The target is the bacterial ribonuclease VapC: MKGSRKDRRKGKMKKVLDAHALMAYFEREPAYEKVKELLSSAAEKDNNLLMTSVNYGEVYYSVLREFGQTKAEDIDRIIDTFPIDIIEVDKNLAREAAKFKATKKMSYADCMAAALAKLHKAEVITGDKEFKEVEKEIKICWV

The starting binder is a nanobody, numbered sequentially along its chain: QVQLQESGGGLVQPGGSLRLSCAASGTDFSEENLGWYRQAPGKERELVASINSLGRTNYAESVEGRFTISRDNVKNTLYLQMNSLKPEDTAMYYCRDLFFTSWGQGTQVTVSS

Co-folded model of the target and the binder:
Amino acid sequence: MKGSRKDRRKGKMKKVLDAHALMAYFEREPAYEKVKELLSSAAEKDNNLLMTSVNYGEVYYSVLREFGQTKAEDIDRIIDTFPIDIIEVDKNLAREAAKFKATKKMSYADCMAAALAKLHKAEVITGDKEFKEVEKEIKICWV
Amino acid sequence: QVQLQESGGGLVQPGGSLRLSCAASGTDFSEENLGWYRQAPGKERELVASINSLGRTNYAESVEGRFTISRDNVKNTLYLQMNSLKPEDTAMYYCRDLFFTSWGQGTQVTVSS
């Protein structure tokens, strides 16, 4: 009788953040307020958002290309202060991404985010319309 | 519309302390991604401290443990408390949002014996 209650924390369900959404937040694009709310909620619930290291790399090279090395290094440090877990791509994740890439009209990087979401039964936070290709299989949090 | 004004710089001896201020008008600083940058003569600007929209902070390794960034939402002001100052901290100091490219006038910090 004294055992712990069943955990009903559906709010602990993971969400996967793609590079497009994170860049929209940093550059104050129209999705800014929605992504800000999702980041704040993750911090409040102690439930970090997930991002693949490949999608992190997209943020880094985008900043590097547009703003240069110093800004990219700054943003790298700033990302460490947000409730985002960077998930390394292992063989299993790469295989799941490859299955999407073989049949979907999506970049391999977007397939990485979709695969991570599939493996965690999570939704993808994105404003990138390529994710319509997987909308029947992966829940999308449109921003 | 946003006006940022740095203040609090000056001449100080090694080991001394200063507190820099960045006052904003025309906008609410709370929940913004802000930082203090510095630029020494002949060097590139560097981000020495940041505070994100969630209140979490980051510091350059060269100032970790000596500098503290903070935000006062009532006064709409960003601060940089600088302790144990060294000659290599001598620079013009700027506050700003992390993605804007224009710079204000800054405030000079000079650490010299």
């Amino acid at each position: 009788m004294k055992g712990s209650r069943k955990d009903r924390r559906k709010g602990k369900m993971k969400k996967v953040l793609d590079a497009h959404a994170l860049m929209a937040y940093f550059e104050r694009e129209p999705a800014y307020e929605k992504v800000k709310e999702l980041l704040s909620s993750a911090a409040e619930k102690d439930n970090n958002l997930l991002m693949t290291s490949v999608n992190y790399g997209e943020v880094y090279y985008s900043v590097l290309r547009e703003f240069g090395q110093t800004k990219a290094e700054d943003i790298d440090r700033i990302i460490d202060t947000f409730p985002i877990d960077i998930i390394e791509v292992d063989k299993n994740l790469a295989r799941e991404a490859a299955k999407f890439k073989a049949t979907k009209k999506m970049s391999y990087a977007d397939c990485m985010a979709a695969a991570l979401a599939k493996l965690h039964k999570a939704e993808v936070i994105t404003g990138d319309k390529e994710f319509k290709e997987v909308e029947k299989e992966i829940k999308i949090c449109w921003v | 519309q946003v006006q940022l004004q740095e203040s609090g710089g000056g001449l100080v001896q090694p080991g001394g302390s200063l507190r820099l201020s960045c006052a904003a008008s025309g906008t609410d600083f709370s929940e913004e991604n802000l930082g203090w940058y510095r630029q020494a003569p002949g060097k590139e600007r560097e981000l020495v401290a940041s505070i994100n929209s969630l209140g979490r902070t980051n510091y350059a390794e060269s100032v970790e443990g000596r500098f503290t960034i903070s935000r006062d939402n009532v006064k709409n002001t960003l601060y940089l408390q600088m302790n144990s100052l060294k000659p290599e901290d001598t620079a013009m100091y700027y506050c700003r949002d992390l993605f804007f490219t224009s710079w204000g006038q800054g405030t000079q910090v000079t650490v010299s014996s």

All structures and effects on binding described here are computed, so they are plausible predictions and not measurements.

The first mutant puts asparagine in place of Glu32 and isoleucine in place of Asn33, both in the binder's CDR1 loop, and is predicted to grip the target less firmly than the starting design. At position 32, a salt bridge to target Arg28 becomes a hydrogen bond. At position 33, a hydrogen bond to target Tyr25 gives way to nonpolar contact with target Phe26, Ile78 and Phe82. The added packing apparently fails to repay the polar losses, though either substitution could be responsible. The starting design remains the incumbent.

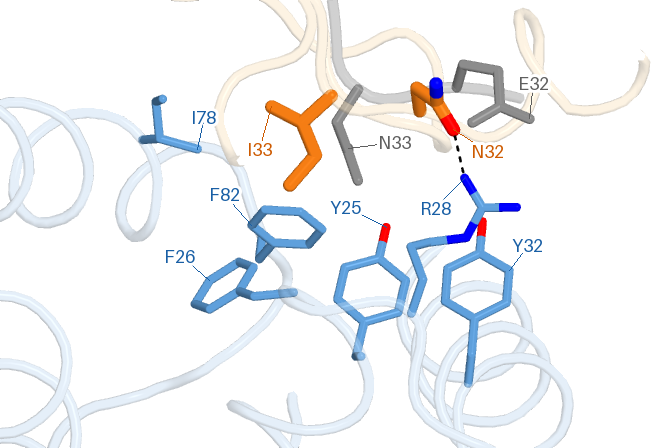
Asparagine in place of Glu32 and isoleucine in place of Asn33, with old side chains gray, new ones orange, and target Tyr25, Phe26, Arg28, Ile78 and Phe82 blue. Each close-up shows one of several predicted models, with close polar atoms joined by dashes; the discussion ignores those that don't recur across predictions.

Phenylalanine in place of Ser53, in CDR2, pushes predicted binding upward. The serine hydrogen-bonds to target Tyr25, whereas the ring lies against that tyrosine and reaches target Lys36 and Leu39. Next door, binder Leu54 trades contact with target Phe82 for Ala43. A tyrosine ring, a leucine and the carbon stem of a lysine make a largely nonpolar surface, and covering it is probably worth more than the hydrogen bond. Phe53 is carried forward.

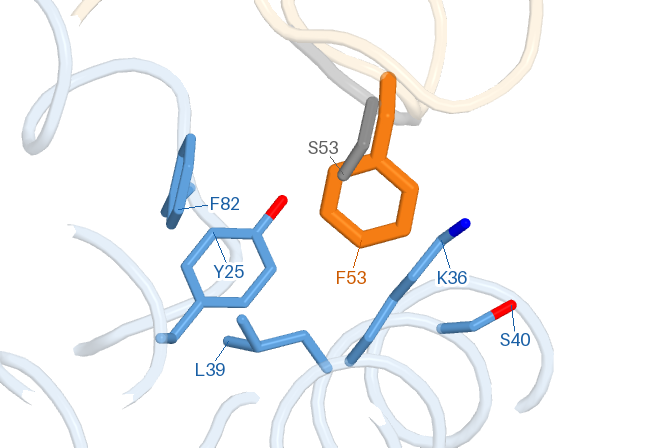
Phenylalanine in place of Ser53, with target Tyr25, Lys36, Leu39, Ser40 and Phe82.

Grafting leucine in place of Phe99 onto the incumbent loosens its modelled grip. This CDR3 phenylalanine nestles among target Phe26, Phe67 and Ile75, and of these the leucine keeps only Phe26. Leucine is also hydrophobic, so the likely problem is shape and reach: it leaves part of the patch uncovered. Binder Arg96 no longer sits close to the like charge of target Lys71, but any relief seems insufficient. Phe99 stays.

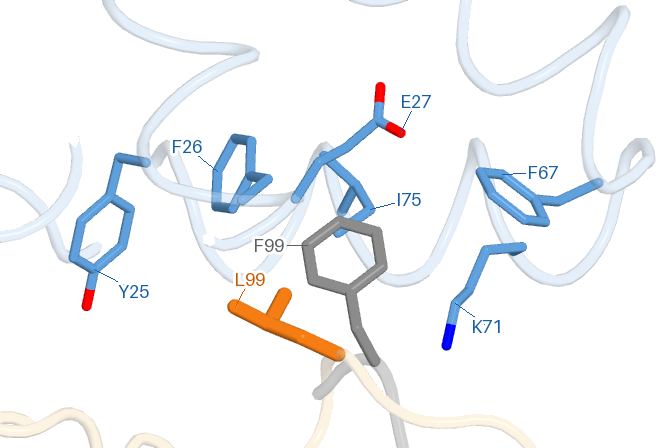
Leucine in place of Phe99, with target Phe26, Phe67, Lys71 and Ile75.

With lysine in place of Asn58, in CDR2, the mutant is expected to end up binding worse. The asparagine's hydrogen bond to target Arg77 is exchanged for a salt bridge to target Asp80 and contact with Thr81, while binder Leu47 loses touch with target Asp74. An exposed salt bridge often earns little because water competes for both charges, and a long, positive side chain may be unwelcome near Arg77. The incumbent keeps Asn58.

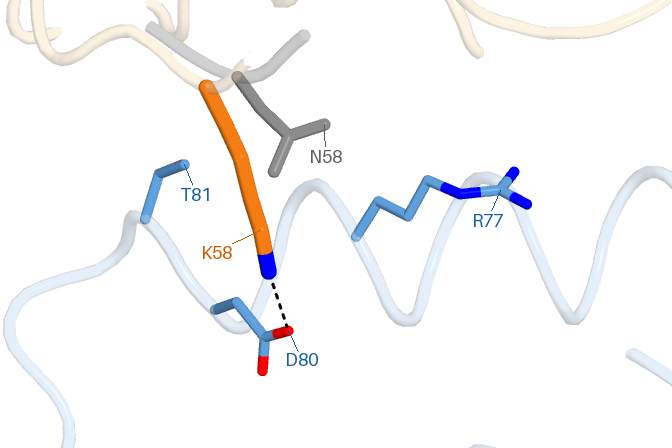
Lysine in place of Asn58, with target Arg77, Asp80 and Thr81.

Together, isoleucine in place of Leu98 and methionine in place of Phe99 strengthen predicted binding. Ile98 retains the backbone hydrogen bond to target Lys71 and the contacts with target Ile75 and Ile78, though not Phe26. Met99 spans target Phe26, Phe67 and Ile75 as the ring did. Elsewhere, binder Asn33 meets target Ile78, and the backbone of binder Phe100 gains a hydrogen bond to Lys71. A flexible methionine may let CDR3 settle more closely while still covering the patch, but the credit belongs to the pair. Both join Phe53 in the incumbent.

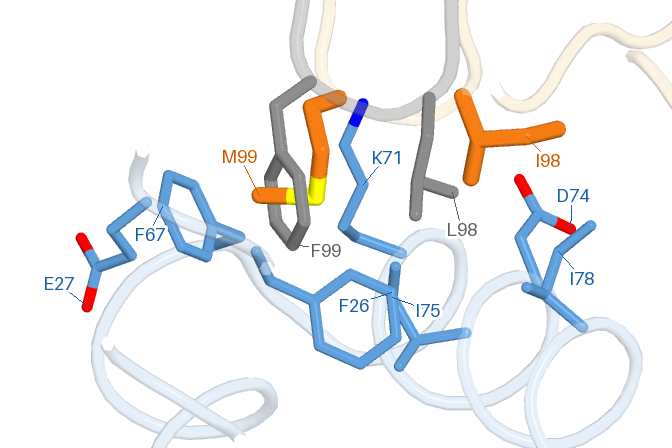
Isoleucine in place of Leu98 and methionine in place of Phe99, with target Phe26, Phe67, Lys71, Ile75 and Ile78.

Valine in place of Leu54, combined with leucine in place of Met99, yields a binder predicted to hold the target far less firmly than the incumbent. The shorter valine keeps target Ala43 but loses Ser40 and Pro83, and neighbouring binder Phe53 leaves target Tyr25 and Lys36 for Ser40. Leu99 misses target Phe67, and binder Ile98 loses target Ile75. Packing thus thins in CDR2 and CDR3 at once, which plausibly outweighs a salt bridge gained between binder Asp97 and target Arg28. Neither substitution is kept.

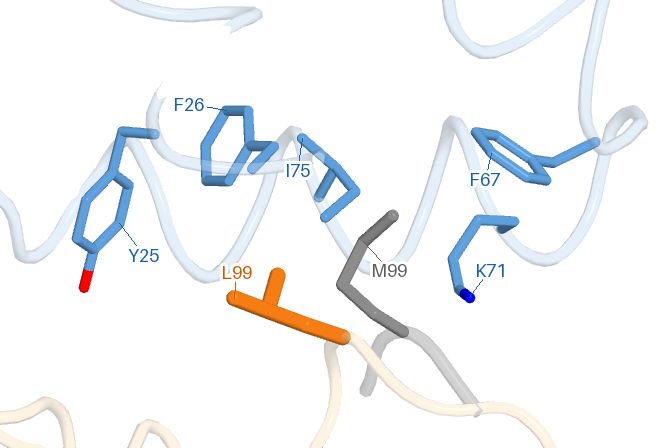
Leucine in place of Met99, with target Tyr25, Phe26, Phe67, Lys71 and Ile75.

Pairing lysine in place of Asn58 with leucine in place of Met99 pushes computed binding sharply downward. Lys58 again swaps target Arg77 for Asp80 and Thr81. Leu99 holds target Phe26 and Ile75 and adds a backbone hydrogen bond to target Lys71, but falls short of Phe67. Each of these residues has already fared poorly when introduced alone, so their costs probably accumulate. The incumbent stands.

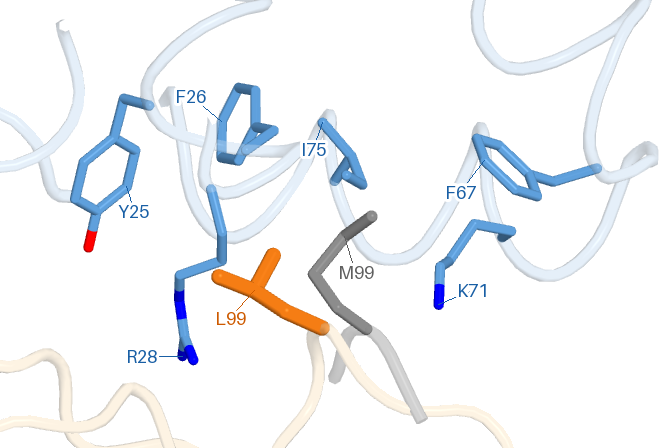
Leucine in place of Met99, with target Phe26, Arg28, Phe67, Lys71 and Ile75.

Introducing serine in place of Asn52 loosens the incumbent's predicted grip. This CDR2 asparagine hydrogen-bonds to both the backbone and the side chain of target Thr81 while resting against target Phe82. Serine preserves only the Phe82 contact. With no other contact changing, the likely lesson is that a short hydroxyl cannot reproduce the reach and bonding geometry of the amide. Asn52 is retained.

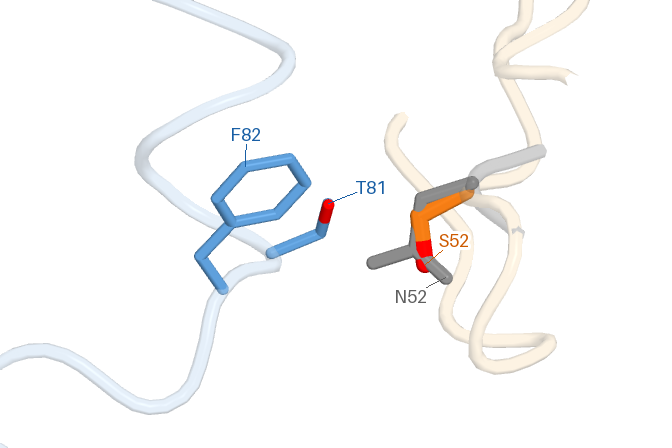
Serine in place of Asn52, with target Thr81 and Phe82.

As for leucine in place of Met99 with threonine in place of Phe100, the modelled mutant ends up binding worse. Thr100 keeps the hydrogen bond to target Lys71, which is made through the backbone and needs no ring. Position 99 once more loses target Phe67, and binder Ile98 parts from target Ile75. The leucine is the natural suspect, although the threonine's share cannot be separated out. Both are set aside.

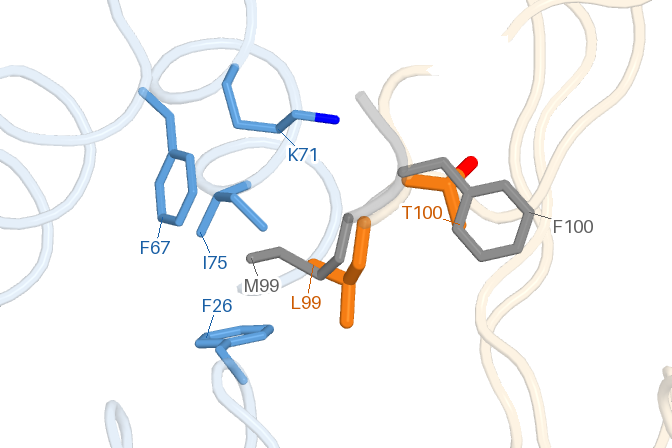
Leucine in place of Met99 and threonine in place of Phe100, with target Phe26, Phe67, Lys71 and Ile75.

Glycine in place of Thr101 leaves predicted binding essentially unchanged. The threonine only grazes target Lys71, and the glycine has no lasting contact. The rest of CDR3 adjusts: the backbone hydrogen bond from binder Phe100 to Lys71 passes to Met99, Phe100 meets target Glu27 and Arg28, and binder Ile98 loses target Ile75. These gains and losses appear to cancel, and the incumbent keeps Thr101.

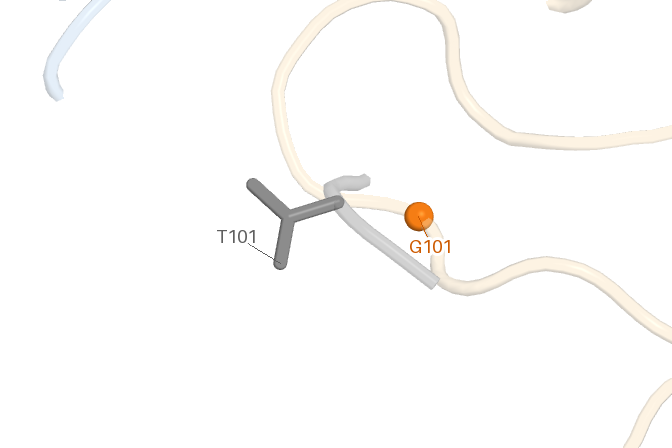
Glycine in place of Thr101, with the old binder laid onto the new pose and no target residue near enough to draw.

Aspartate in place of Arg56 yields a binder expected to grip about as firmly as the incumbent. The CDR2 arginine leans on target Thr81, which the aspartate scarcely reaches. Since shortening the side chain and reversing its charge make so little difference, that contact probably contributes little. The substitution is not adopted.

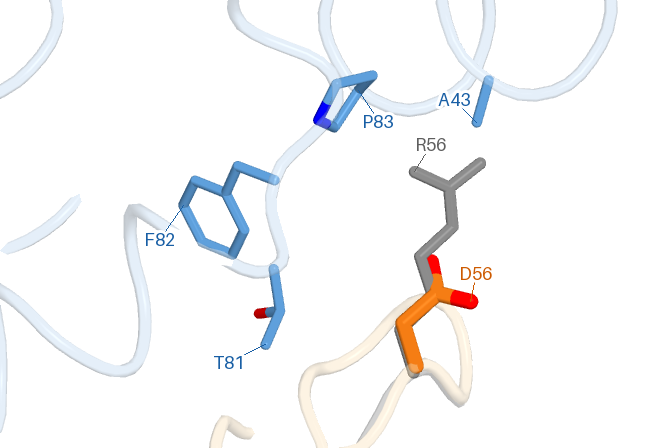
Aspartate in place of Arg56, with target Ala43, Thr81, Phe82 and Pro83.

Serine in place of Asn58 moves computed binding in neither direction to any real extent. The hydrogen bond to target Arg77 disappears, and the serine merely brushes that residue and Thr81. The bond therefore looks dispensable, which suggests that the earlier lysine suffers from its own bulk or charge more than from the asparagine's absence. Asn58 stays.

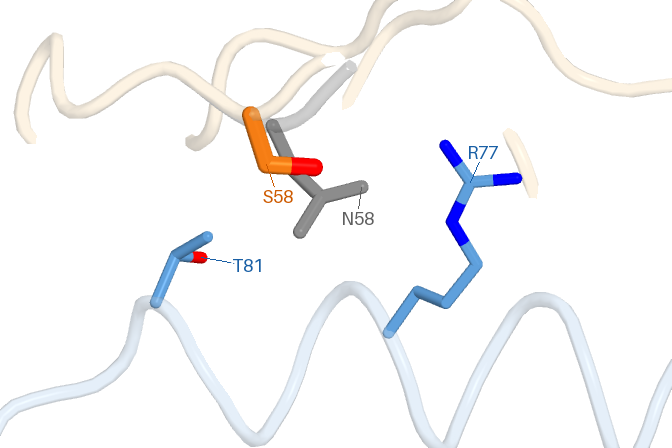
Serine in place of Asn58, with target Arg77 and Thr81.

Grafting alanine in place of Glu31 onto the incumbent leaves its predicted grip about the same. The CDR1 glutamate forms a salt bridge with target Lys36 but also lies near the negative charge of target Glu33. Alanine makes only glancing contact with target Arg28, Tyr32 and Lys36. Removing an attraction and a repulsion together may be an even trade, and Glu31 remains.

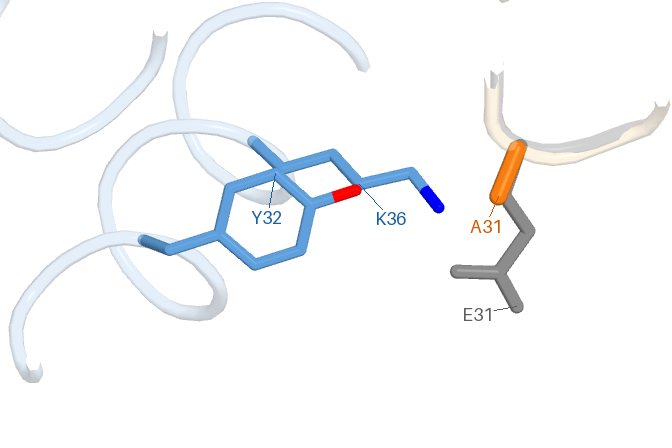
Alanine in place of Glu31, with target Tyr32 and Lys36.

With serine in place of Asn52 and lysine in place of Asn58, the mutant is predicted to end up binding far worse. Ser52 gives up the hydrogen bonds to target Thr81, and Lys58 leaves target Arg77 for the salt bridge with Asp80. Each is unfavorable alone, and both face the same short stretch of the target, so the penalties seem to compound. The incumbent is unchanged.

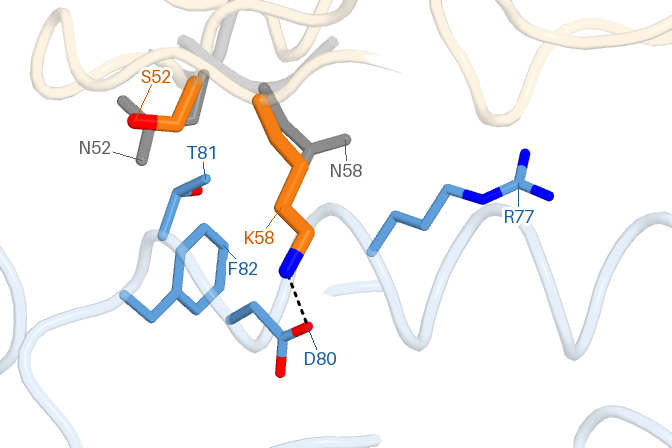
Serine in place of Asn52 and lysine in place of Asn58, with target Arg77, Asp80, Thr81 and Phe82.

Asparagine in place of Arg56 leaves modelled binding much as it was. A hydrogen bond to the backbone of target Thr81 replaces the arginine's packing against that residue. Positive, negative and neutral side chains have now fared alike here, suggesting a tolerant position where a new hydrogen bond does little more than replace one to water. Arg56 is kept.

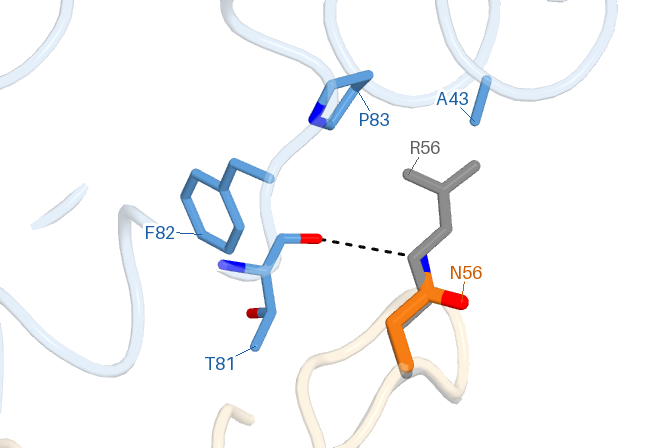
Asparagine in place of Arg56, with target Ala43, Thr81, Phe82 and Pro83.

Valine in place of Leu54, together with threonine in place of Phe100, weakens predicted binding. Val54 again touches target Ala43 without reaching Ser40 or Pro83. Thr100 maintains the backbone hydrogen bond to target Lys71, while binder Ile98 loses target Ile75. Reduced packing is a reasonable explanation, but neither substitution is tested alone, so the blame is unresolved. Neither is carried forward.

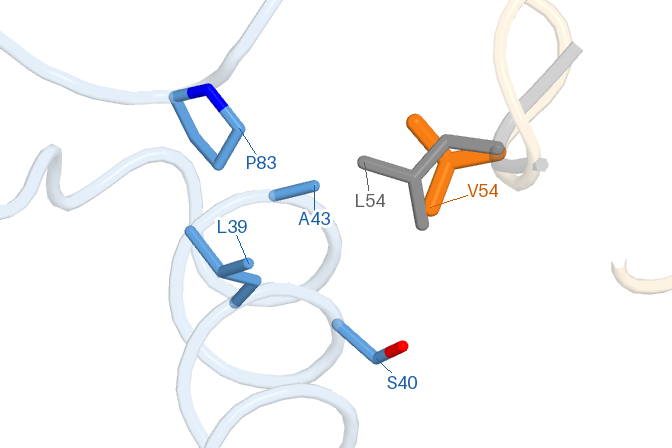
Valine in place of Leu54, with target Leu39, Ser40, Ala43 and Pro83.

The best design overall carries phenylalanine in place of Ser53, isoleucine in place of Leu98 and methionine in place of Phe99. It is predicted to bind far better than the starting nanobody, and its interface is modelled with confidence.

Its sequence is: QVQLQESGGGLVQPGGSLRLSCAASGTDFSEENLGWYRQAPGKERELVASINFLGRTNYAESVEGRFTISRDNVKNTLYLQMNSLKPEDTAMYYCRDIMFTSWGQGTQVTVSS

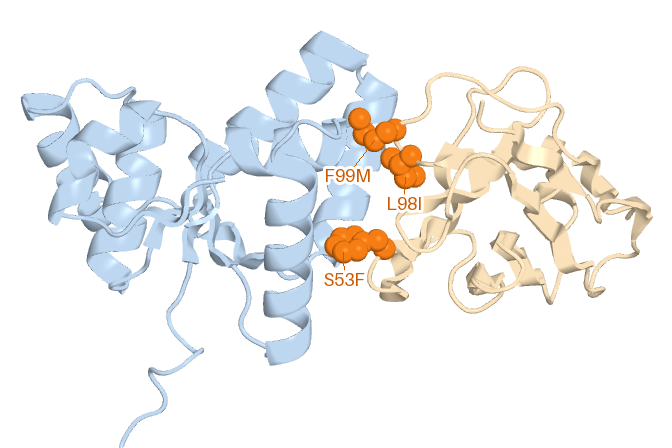
The whole final complex, with the target pale blue, the binder pale orange and the side chains that differ from the start as orange spheres.

Against VapC, the predictions favor a binder that covers nonpolar surface with both CDR2 and CDR3. In CDR2, that means an aromatic ring at position 53 against target Tyr25, Lys36, Leu39 and Phe82, and probably a side chain with leucine's reach at 54 to meet target Ser40 and Pro83. In CDR3, position 99 should be hydrophobic and long enough to span target Phe26, Phe67 and Ile75. Methionine there with isoleucine at 98 is the best pairing tried, with the loop's backbone hydrogen-bonded to target Lys71. The polar side chain with the clearest value is binder Asn52, whose amide engages target Thr81.

The predictions disfavor leucine at binder position 99, serine at 52 and lysine at 58, and the lysine especially when combined with either of the others. They also argue for keeping binder Glu32 and Asn33, although these are changed only as a pair. Valine at 54 and threonine at 100 appear only in losing combinations and deserve caution. Positions 31, 56 and 101 tolerate the substitutions tried, as 58 tolerates serine, but without predicted gain. An added salt bridge or hydrogen bond is no guarantee of better modelled binding here, and well-fitted nonpolar contact appears to offer more.